The target is a thioesterase from Bacteroidota: MKNAFRHDIRVRYEETDAMGMVYYGNYARYLEVVRAEMIRAEGLSYVLMEEQGVLMPVLRMNVTYRGIAVYDDLIQAKSVVLGGIGKTITYKTELFVKDRLINESEVELIFLDRARRRPVACPAVFVTALEKFCVF

The starting antibody Fv, numbered sequentially along each chain: VH: EVQLVESGGGLVQPGGSLRLSCAASGYISDGDTIHWVRQAPGKGLEWVGMILMAWDYTRFNPNFKDRFTISADTSKNTAYLQMNSLRAEDTAVYYCATMEYDRMSYDYWGQGTLVTVSS VL: DIQMTQSPSSLSASVGDRVTITCKSSQSLYDSNHKKYLLAWYQQKPGKAPKLLIYWASTLQSGVPSRFSGSGSGTDFTLTISSLQPEDFATYYCQQSAYRLLTFGQGTKVEIK

Predicted complex (target, then binder):
């Protein structure tokens, strides 16, 4: 993907189960790591957003499992933002092991004002930081 | 619902080879695995190994890994256990079973196929 | 390697009796990925394949009579048959799937008195 954010994740032993492969539920945690590192690479953080009273709960997630990862594999993530950033943001993330696609996902999050408990637009500083990863 | 049918058992001499088949009817989820479990006469159950057919991923009980291999033909919905260098102690009924991944338990079993290793 | 020890190795009982079988593992069977104790119980009759009774230590498999129940945590687990029926005379096995080498208990034979 053009404009993709890239991040590597080393599979740890605790993320695998008796079958020797990454438990499918742990992919959601990898996806969260990639989102967090994307904004951190721009000098920001989700902690900063929460300090501003804005929460980012997951609204929906679609994950397609195309392969497996085992202990000590290097997962190479590529992630983009689909479309624009408004009251929601949608990440598309692809995970590779040794250049083989093992996982692809779309995760949509909503920005919520904590005090009012209703949707709000993504704060402008975060929109500016993430625009470089948007794909239309 | 899944039905499993093992075949290929029989009498074989020590040092010989035998290939067992586990033919599945019905849908096996991409996350579920087919396992081989054996039972020597009058004895308990012993895990031999498994295959995740969707991605051709196998694991073995270390006691067997140099002598046994597991493969699959996804077009026939069938797993195979290739047994080489057979010994008298390999005499057993060999079962195949599906392991449901969330439960990590064997929900479907075949009826087993007898392998007898003797001169 | 995880050793699974069942007690007793065999027992004799009458129809209507309450039967208790224990299974002890050498290490905890809690799996942090599945967030369950990965301990299953199987029933096997002579000449037949095993049949799943209980998974996740205490969850009854669909179609299994409610007189069967499982309990326990950590390393100590129990299968109970509250009122033994004629069809319950069989060998029972516990099995762990929390560790990479899957292992079974040695079995408990339940015989008619």
């Amino acid at each position: 993907m053009k404009n993709a954010f890239r991040h590597d994740i080393r599979v740890r032993y605790e993320e695998t189960d008796a079958m020797g492969m990454v438990y499918y539920g742990n992919y959601a945690r990898y996806l969260e790591v990639v989102r967090a590192e994307m904004i951190r690479a721009e000098g920001l953080s989700y902690v900063l957003m929460e300090e501003q009273g804005v929460l980012m709960p997951v609204l929906r997630m679609n994950v397609t499992y195309r392969g497996i990862a085992v202990y000590d594999d290097l997962i190479q993530a590529k992630s983009v933002v689909l479309g624009g950033i408004g009251k929601t943001i949608t990440y598309k993330t692809e995970l590779f092991v040794k250049d083989r696609l093992i996982n692809e996902s779309e995760v949509e999050l909503i920005f919520l004002d904590r005090a009012r408990r209703r949707p709000v637009a993504c704060p402008a500083v975060f929109v500016t930081a993430l625009e470089k990863f948007c794909v239309f | 619902e899944v039905q499993l049918v093992e075949s290929g058992g029989g009498l074989v001499q020590p040092g010989g080879s035998l290939r067992l088949s586990c033919a599945a009817s019905g849908y096996i989820s991409d996350g579920d695995t087919i396992h081989w479990v054996r039972q020597a006469p009058g004895k308990g159950l012993e895990w031999v190994g498994m295959i995740l057919m969707a991605w051709d991923y196998t694991r073995f009980n270390p006691n067997f890994k140099d002598r046994f291999t597991i493969s699959a033909d996804t077009s026939k919905n069938t797993a195979y256990l290739q047994m080489n260098s057979l010994r008298a102690e390999d005499t057993a009924v060999y079962y195949c079973a599906t392991m449901e991944y969330d439960r990590m338990s064997y929900d479907y079993w075949g009826q087993g196929t007898l392998v007898t290793v003797s001169s | 390697d995880i050793q699974m020890t069942q007690s007793p190795s065999s027992l004799s009982a009458s129809v209507g009796d309450r039967v208790t079988i224990t299974c002890k593992s050498s290490q905890s069977l809690y799996d942090s990925n599945h967030k369950k104790y990965l301990l299953a119980w199987y029933q096997q009759k002579p000449g037949k394949a095993p049949k799943l009774l209980i998974y996740w230590a205490s969850t009854l498999q669909s179609g299994v009579p409610s007189r069967f129940s499982g309990s326990g945590s950590g390393t100590d687990f129990t299968l109970t048959i509250s009122s033994l029926q004629p069809e319950d005379f069989a060998t029972y096995y516990c099995q762990q799937s929390a560790y990479r080498l899957l292992t079974f208990g040695q079995g408990t034979k339940v015989e008619i008195k």

Every structure and change in binding described here was predicted, and none was measured.

## Candidate 1: H:W55L

The edit H:W55L was predicted to make the Fv bind worse. (H: and L: mark its heavy and light chains; target residues have no prefix.) In CDR-H2, H:Trp55 had lain against Arg66, Gly67 and Ile68 and hydrogen-bonded to the Arg66 backbone. Leucine only grazed Ile68, Val70 and the target's Arg100, and nearby H:Tyr57 lost its hydrogen bond to the Met19 backbone. A small branched side chain probably could not cover this loop as a flat ring did. The starting design was retained.

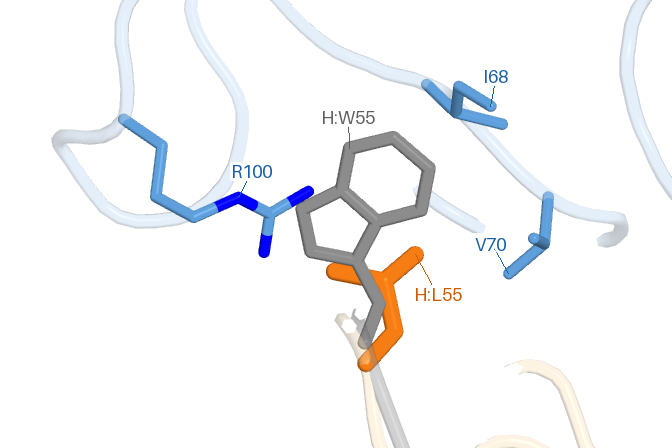
H:W55L near target Ile68, Val70 and Arg100 (blue), with the old side chain gray, the new one orange and the old binder laid onto the new pose. Dashes in these pictures mark polar contacts in a single prediction; only those that persist from model to model count as bonds in the text.

## Candidate 2: H:W55F and L:H34R

Introduced together, H:W55F and L:H34R were a predicted improvement for binding. Phenylalanine gave up the backbone hydrogen bond but still covered Arg66, Gly67 and Ile68. In CDR-L1, arginine kept the histidine's contacts with Asp17 and Tyr23 and added a salt bridge to Asp17, a natural partner for its positive charge. H:Tyr101 lost its hold on Asp17, while H:Asp102 gained a hydrogen bond to Tyr23. This comparison could not divide the credit between the edits, and both were carried forward.

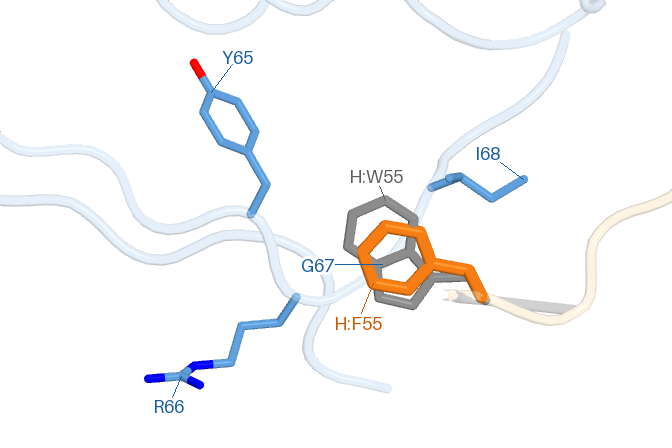
H:W55F beside target Tyr65, Arg66, Gly67 and Ile68.

## Candidate 3: H:L52F and L:L102R

Versus the best design so far, the variant with H:L52F and L:L102R was modelled as a far weaker binder. In CDR-H2, H:Leu52 had touched Met21, and phenylalanine reached Met19 as well. In CDR-L3, L:Leu102 had rested on Met19, whereas arginine contacted Ala18 and bonded to its backbone. H:His35 and H:Arg59 also lost Met19. Disturbing the pocket around this nonpolar side chain may have been the cost, though either edit could be responsible. Both were dropped.

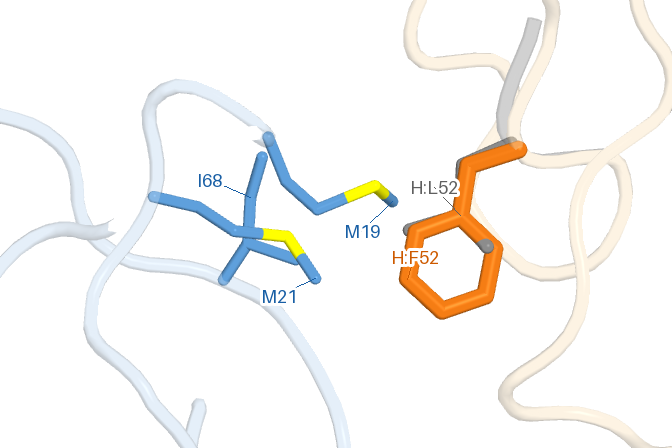
H:L52F with target Met19, Met21 and Ile68.

## Candidate 4: L:Y99L

L:Y99L left predicted binding about the same. Tyrosine and leucine alike only brushed Ala18 from CDR-L3, so there was probably little to lose. New contacts from H:Tyr57 and H:Arg59 to Met19 brought no clear benefit, and the tyrosine stayed.

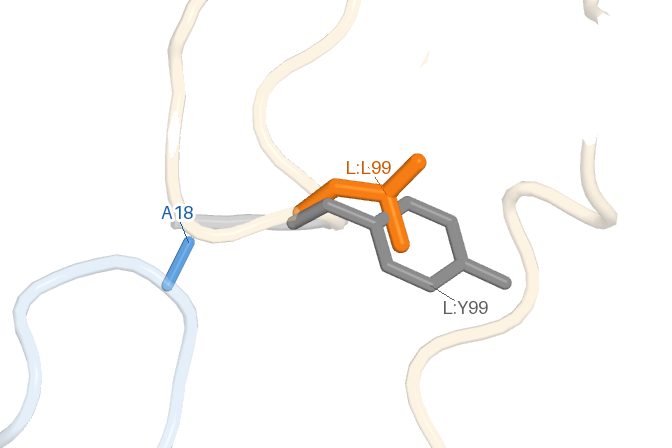
L:Y99L near target Ala18.

## Candidate 5: L:S32T

In this binder, L:S32T was computed to be a neutral change. Neither serine nor threonine made lasting contact with the target from this CDR-L1 position. L:Arg34 lost its packing against Asp17 but kept the salt bridge. The edit was not adopted.

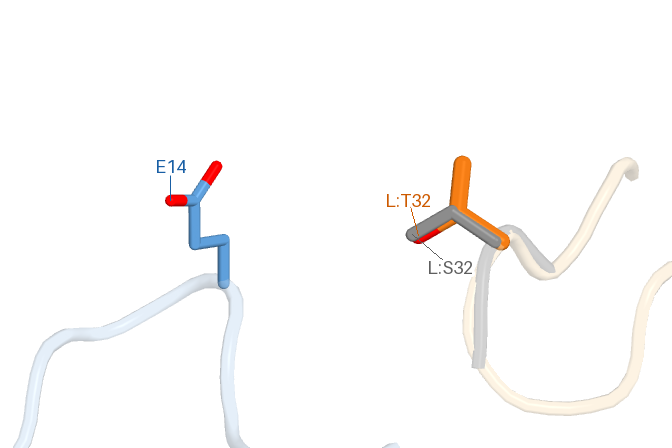
L:S32T near target Glu14.

## Candidate 6: H:L52W

Compared with the best design so far, the H:L52W variant was expected to be the weaker binder. Tryptophan touched Met21 just as leucine had, gaining no new partner for its bulk, and L:Arg34 lost its packing against Asp17. Crowding is possible, but the contacts did not clearly explain the result. Leucine was kept.

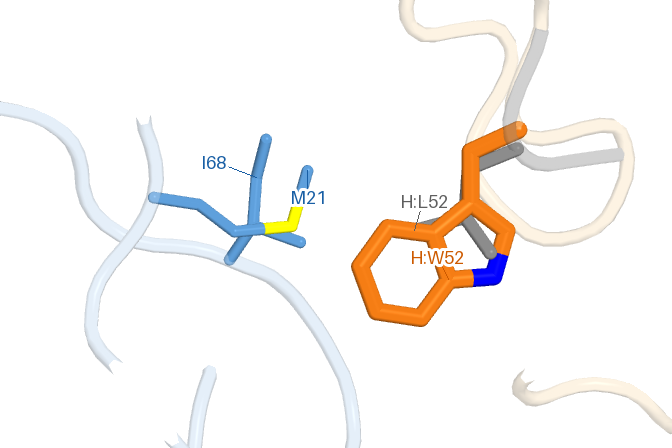
H:L52W with target Met21 and Ile68.

## Candidate 7: H:Y57H and L:R34K

Together, H:Y57H and L:R34K were predicted to make the Fv bind far worse. In CDR-H2, H:Tyr57 had spanned Met21, Ile68 and Val70. The smaller, more polar histidine held only Ile68 of these, though it preserved the hydrogen bond to the Met19 backbone. Lysine stayed on Tyr23 but lost the arginine's salt bridge and packing with Asp17. Either loss could have mattered, and neither edit was kept.

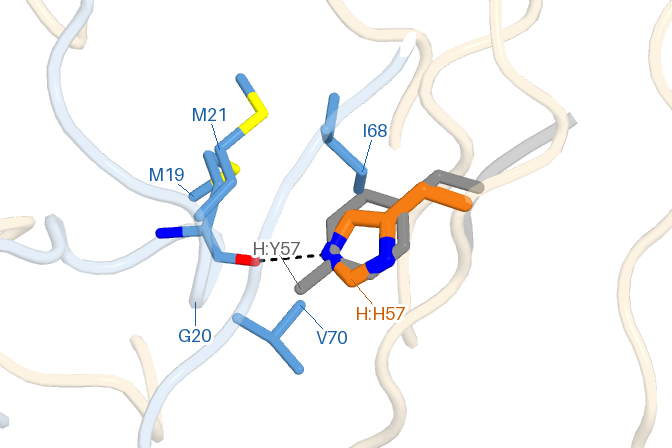
H:Y57H among target Met19, Gly20, Met21, Ile68 and Val70.

## Candidate 8: H:G31F

Introduced alone, H:G31F was an improvement for modelled binding. The CDR-H1 glycine had made no stable contact, whereas phenylalanine reached Met21, Tyr24 and Tyr65. H:Phe55 also picked up Tyr65, and H:Tyr101 regained Asp17 while losing a hydrogen bond to the Tyr24 backbone. The ring probably helped by covering a patch of methionine and aromatic side chains that glycine had left open. The edit joined the best design so far.

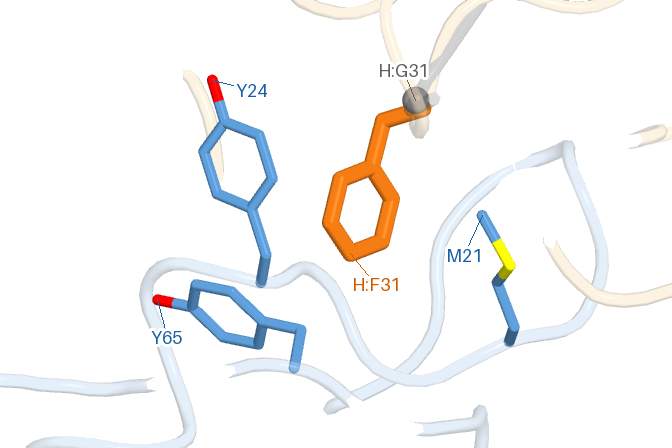
H:G31F with target Met21, Tyr24 and Tyr65.

## Candidate 9: H:F55W

Against the best design so far, the H:F55W variant was predicted to be about an equally good binder. Both rings covered Tyr65 through Ile68, and tryptophan restored the hydrogen bond to the Arg66 backbone. Aromatic packing therefore seemed to matter more than that bond. The tie also suggested, though in a different background, that L:H34R had driven the gain in candidate 2. Phenylalanine remained.

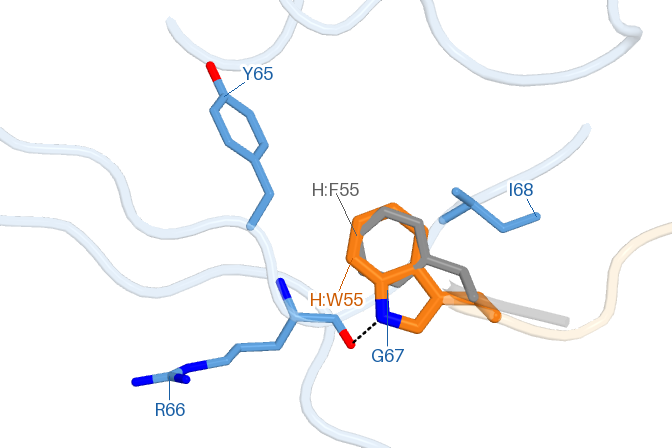
H:F55W beside target Tyr65, Arg66, Gly67 and Ile68.

## Candidate 10: H:F55L and L:R100S

The pair H:F55L and L:R100S made computed binding far worse. Leucine kept only Ile68 of the stretch the ring had covered and met the target's Arg100. In CDR-L3, L:Arg100 had contacted Tyr13, Ala18 and Gly20 and hydrogen-bonded to Thr16; the short serine scarcely reached Ala18 and Met19. H:Phe31 also shifted off Met21 and Tyr24. Leucine had already fared poorly in candidate 1, so the serine's share was uncertain. Both edits were discarded.

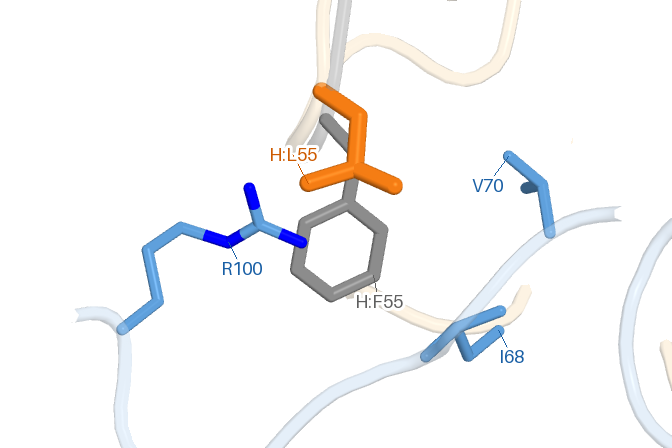
H:F55L near target Ile68, Val70 and Arg100, with the old binder laid onto the new pose.

## Candidate 11: L:R34K

On its own, L:R34K was a predicted setback for binding. This time lysine kept both the Asp17 salt bridge and the Tyr23 contact, but lacked the arginine's packing on Asp17. Charge alone was apparently not enough. Since that packing also vanished harmlessly in candidate 5, the difference may lie in the broader hydrogen bonding of arginine's flat guanidinium group. Arginine stayed.

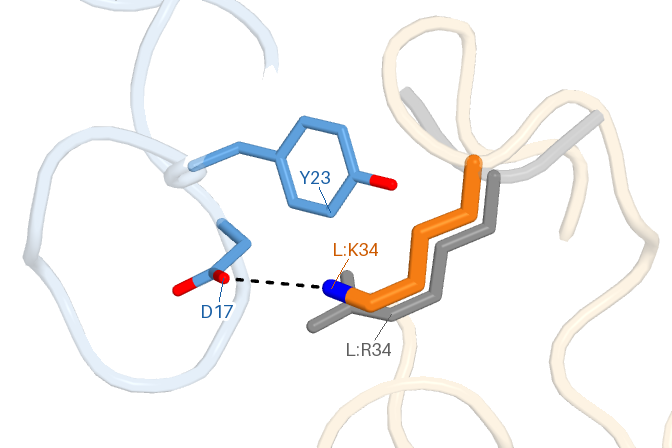
L:R34K with target Asp17 and Tyr23.

## Candidate 12: L:Y99W

Versus the best design so far, the L:Y99W variant was modelled as a comparable binder. Like tyrosine and the earlier leucine, tryptophan merely skimmed Ala18, consistent with a tolerant position at the edge of the interface. The edit was not taken up.

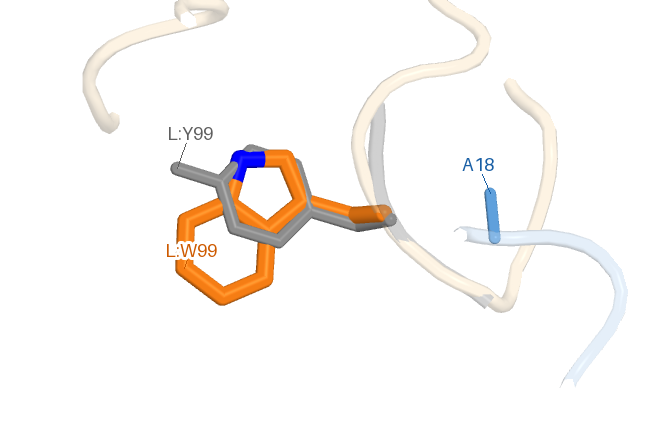
L:Y99W near target Ala18.

## Candidate 13: H:D102L and L:R34A

Combining H:D102L and L:R34A was predicted to make the Fv bind far worse. In CDR-H3, H:Asp102 had hydrogen-bonded to Tyr23 and Tyr24, while leucine simply leaned on Tyr24. Alanine retained Tyr23 but lost Asp17, and H:Phe31 came off Met21 and Tyr24. Removing polar partners from both sides of this patch probably hurt, though the two effects could not be separated. Neither edit was carried forward.

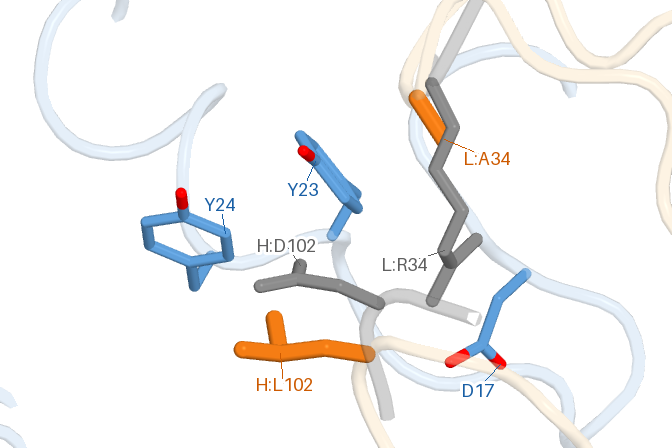
L:R34A and H:D102L with target Asp17, Tyr23 and Tyr24.

## Candidate 14: H:Y57D

Placed in this binder, H:Y57D was a setback for predicted binding. Tyrosine had bonded to the Met19 and Gly20 backbone while covering Met21, Ile68 and Val70. Aspartate kept only Ile68, and was probably too short and too polar for this hydrophobic surface. The tyrosine was retained.

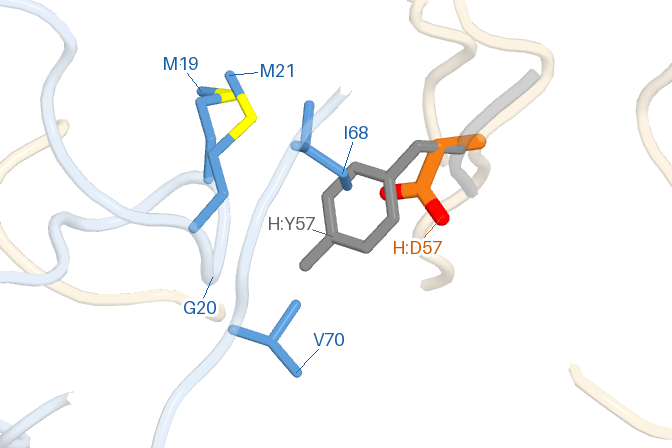
H:Y57D among target Met19, Gly20, Met21, Ile68 and Val70.

## What the predictions favored

The overall best was candidate 8, carrying H:G31F, H:W55F and L:H34R. It was predicted to bind far better than the start, and its interface was modelled with confidence.

Its sequence: VH: EVQLVESGGGLVQPGGSLRLSCAASGYISDFDTIHWVRQAPGKGLEWVGMILMAFDYTRFNPNFKDRFTISADTSKNTAYLQMNSLRAEDTAVYYCATMEYDRMSYDYWGQGTLVTVSS VL: DIQMTQSPSSLSASVGDRVTITCKSSQSLYDSNRKKYLLAWYQQKPGKAPKLLIYWASTLQSGVPSRFSGSGSGTDFTLTISSLQPEDFATYYCQQSAYRLLTFGQGTKVEIK

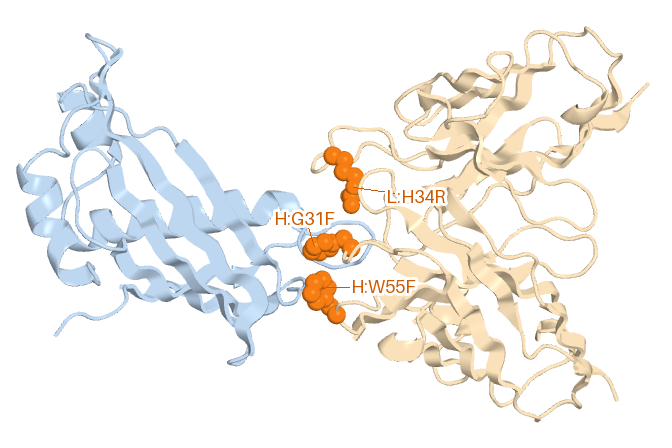
The final complex, with the target pale blue, the binder pale orange and the side chains from H:G31F, H:W55F and L:H34R as orange spheres.

The predictions favored aromatic rings over the target's nonpolar surface: H:Phe31 on Met21, Tyr24 and Tyr65, H:Phe55 or H:Trp55 along Tyr65 to Ile68, and H:Tyr57 across Met21, Ile68 and Val70. At Asp17, they preferred L:Arg34 even to lysine.

Less directly, the paired edits supported keeping H:Asp102 for hydrogen bonds to Tyr23 and Tyr24, the long L:Arg100 for Thr16, and the nonpolar L:Leu102 near Met19. L:Ser32 and L:Tyr99 tolerated the edits tried without any gain. The predictions argued against swapping H:Leu52 for a bulky ring, H:Phe55 for leucine, or H:Tyr57 for a smaller polar residue.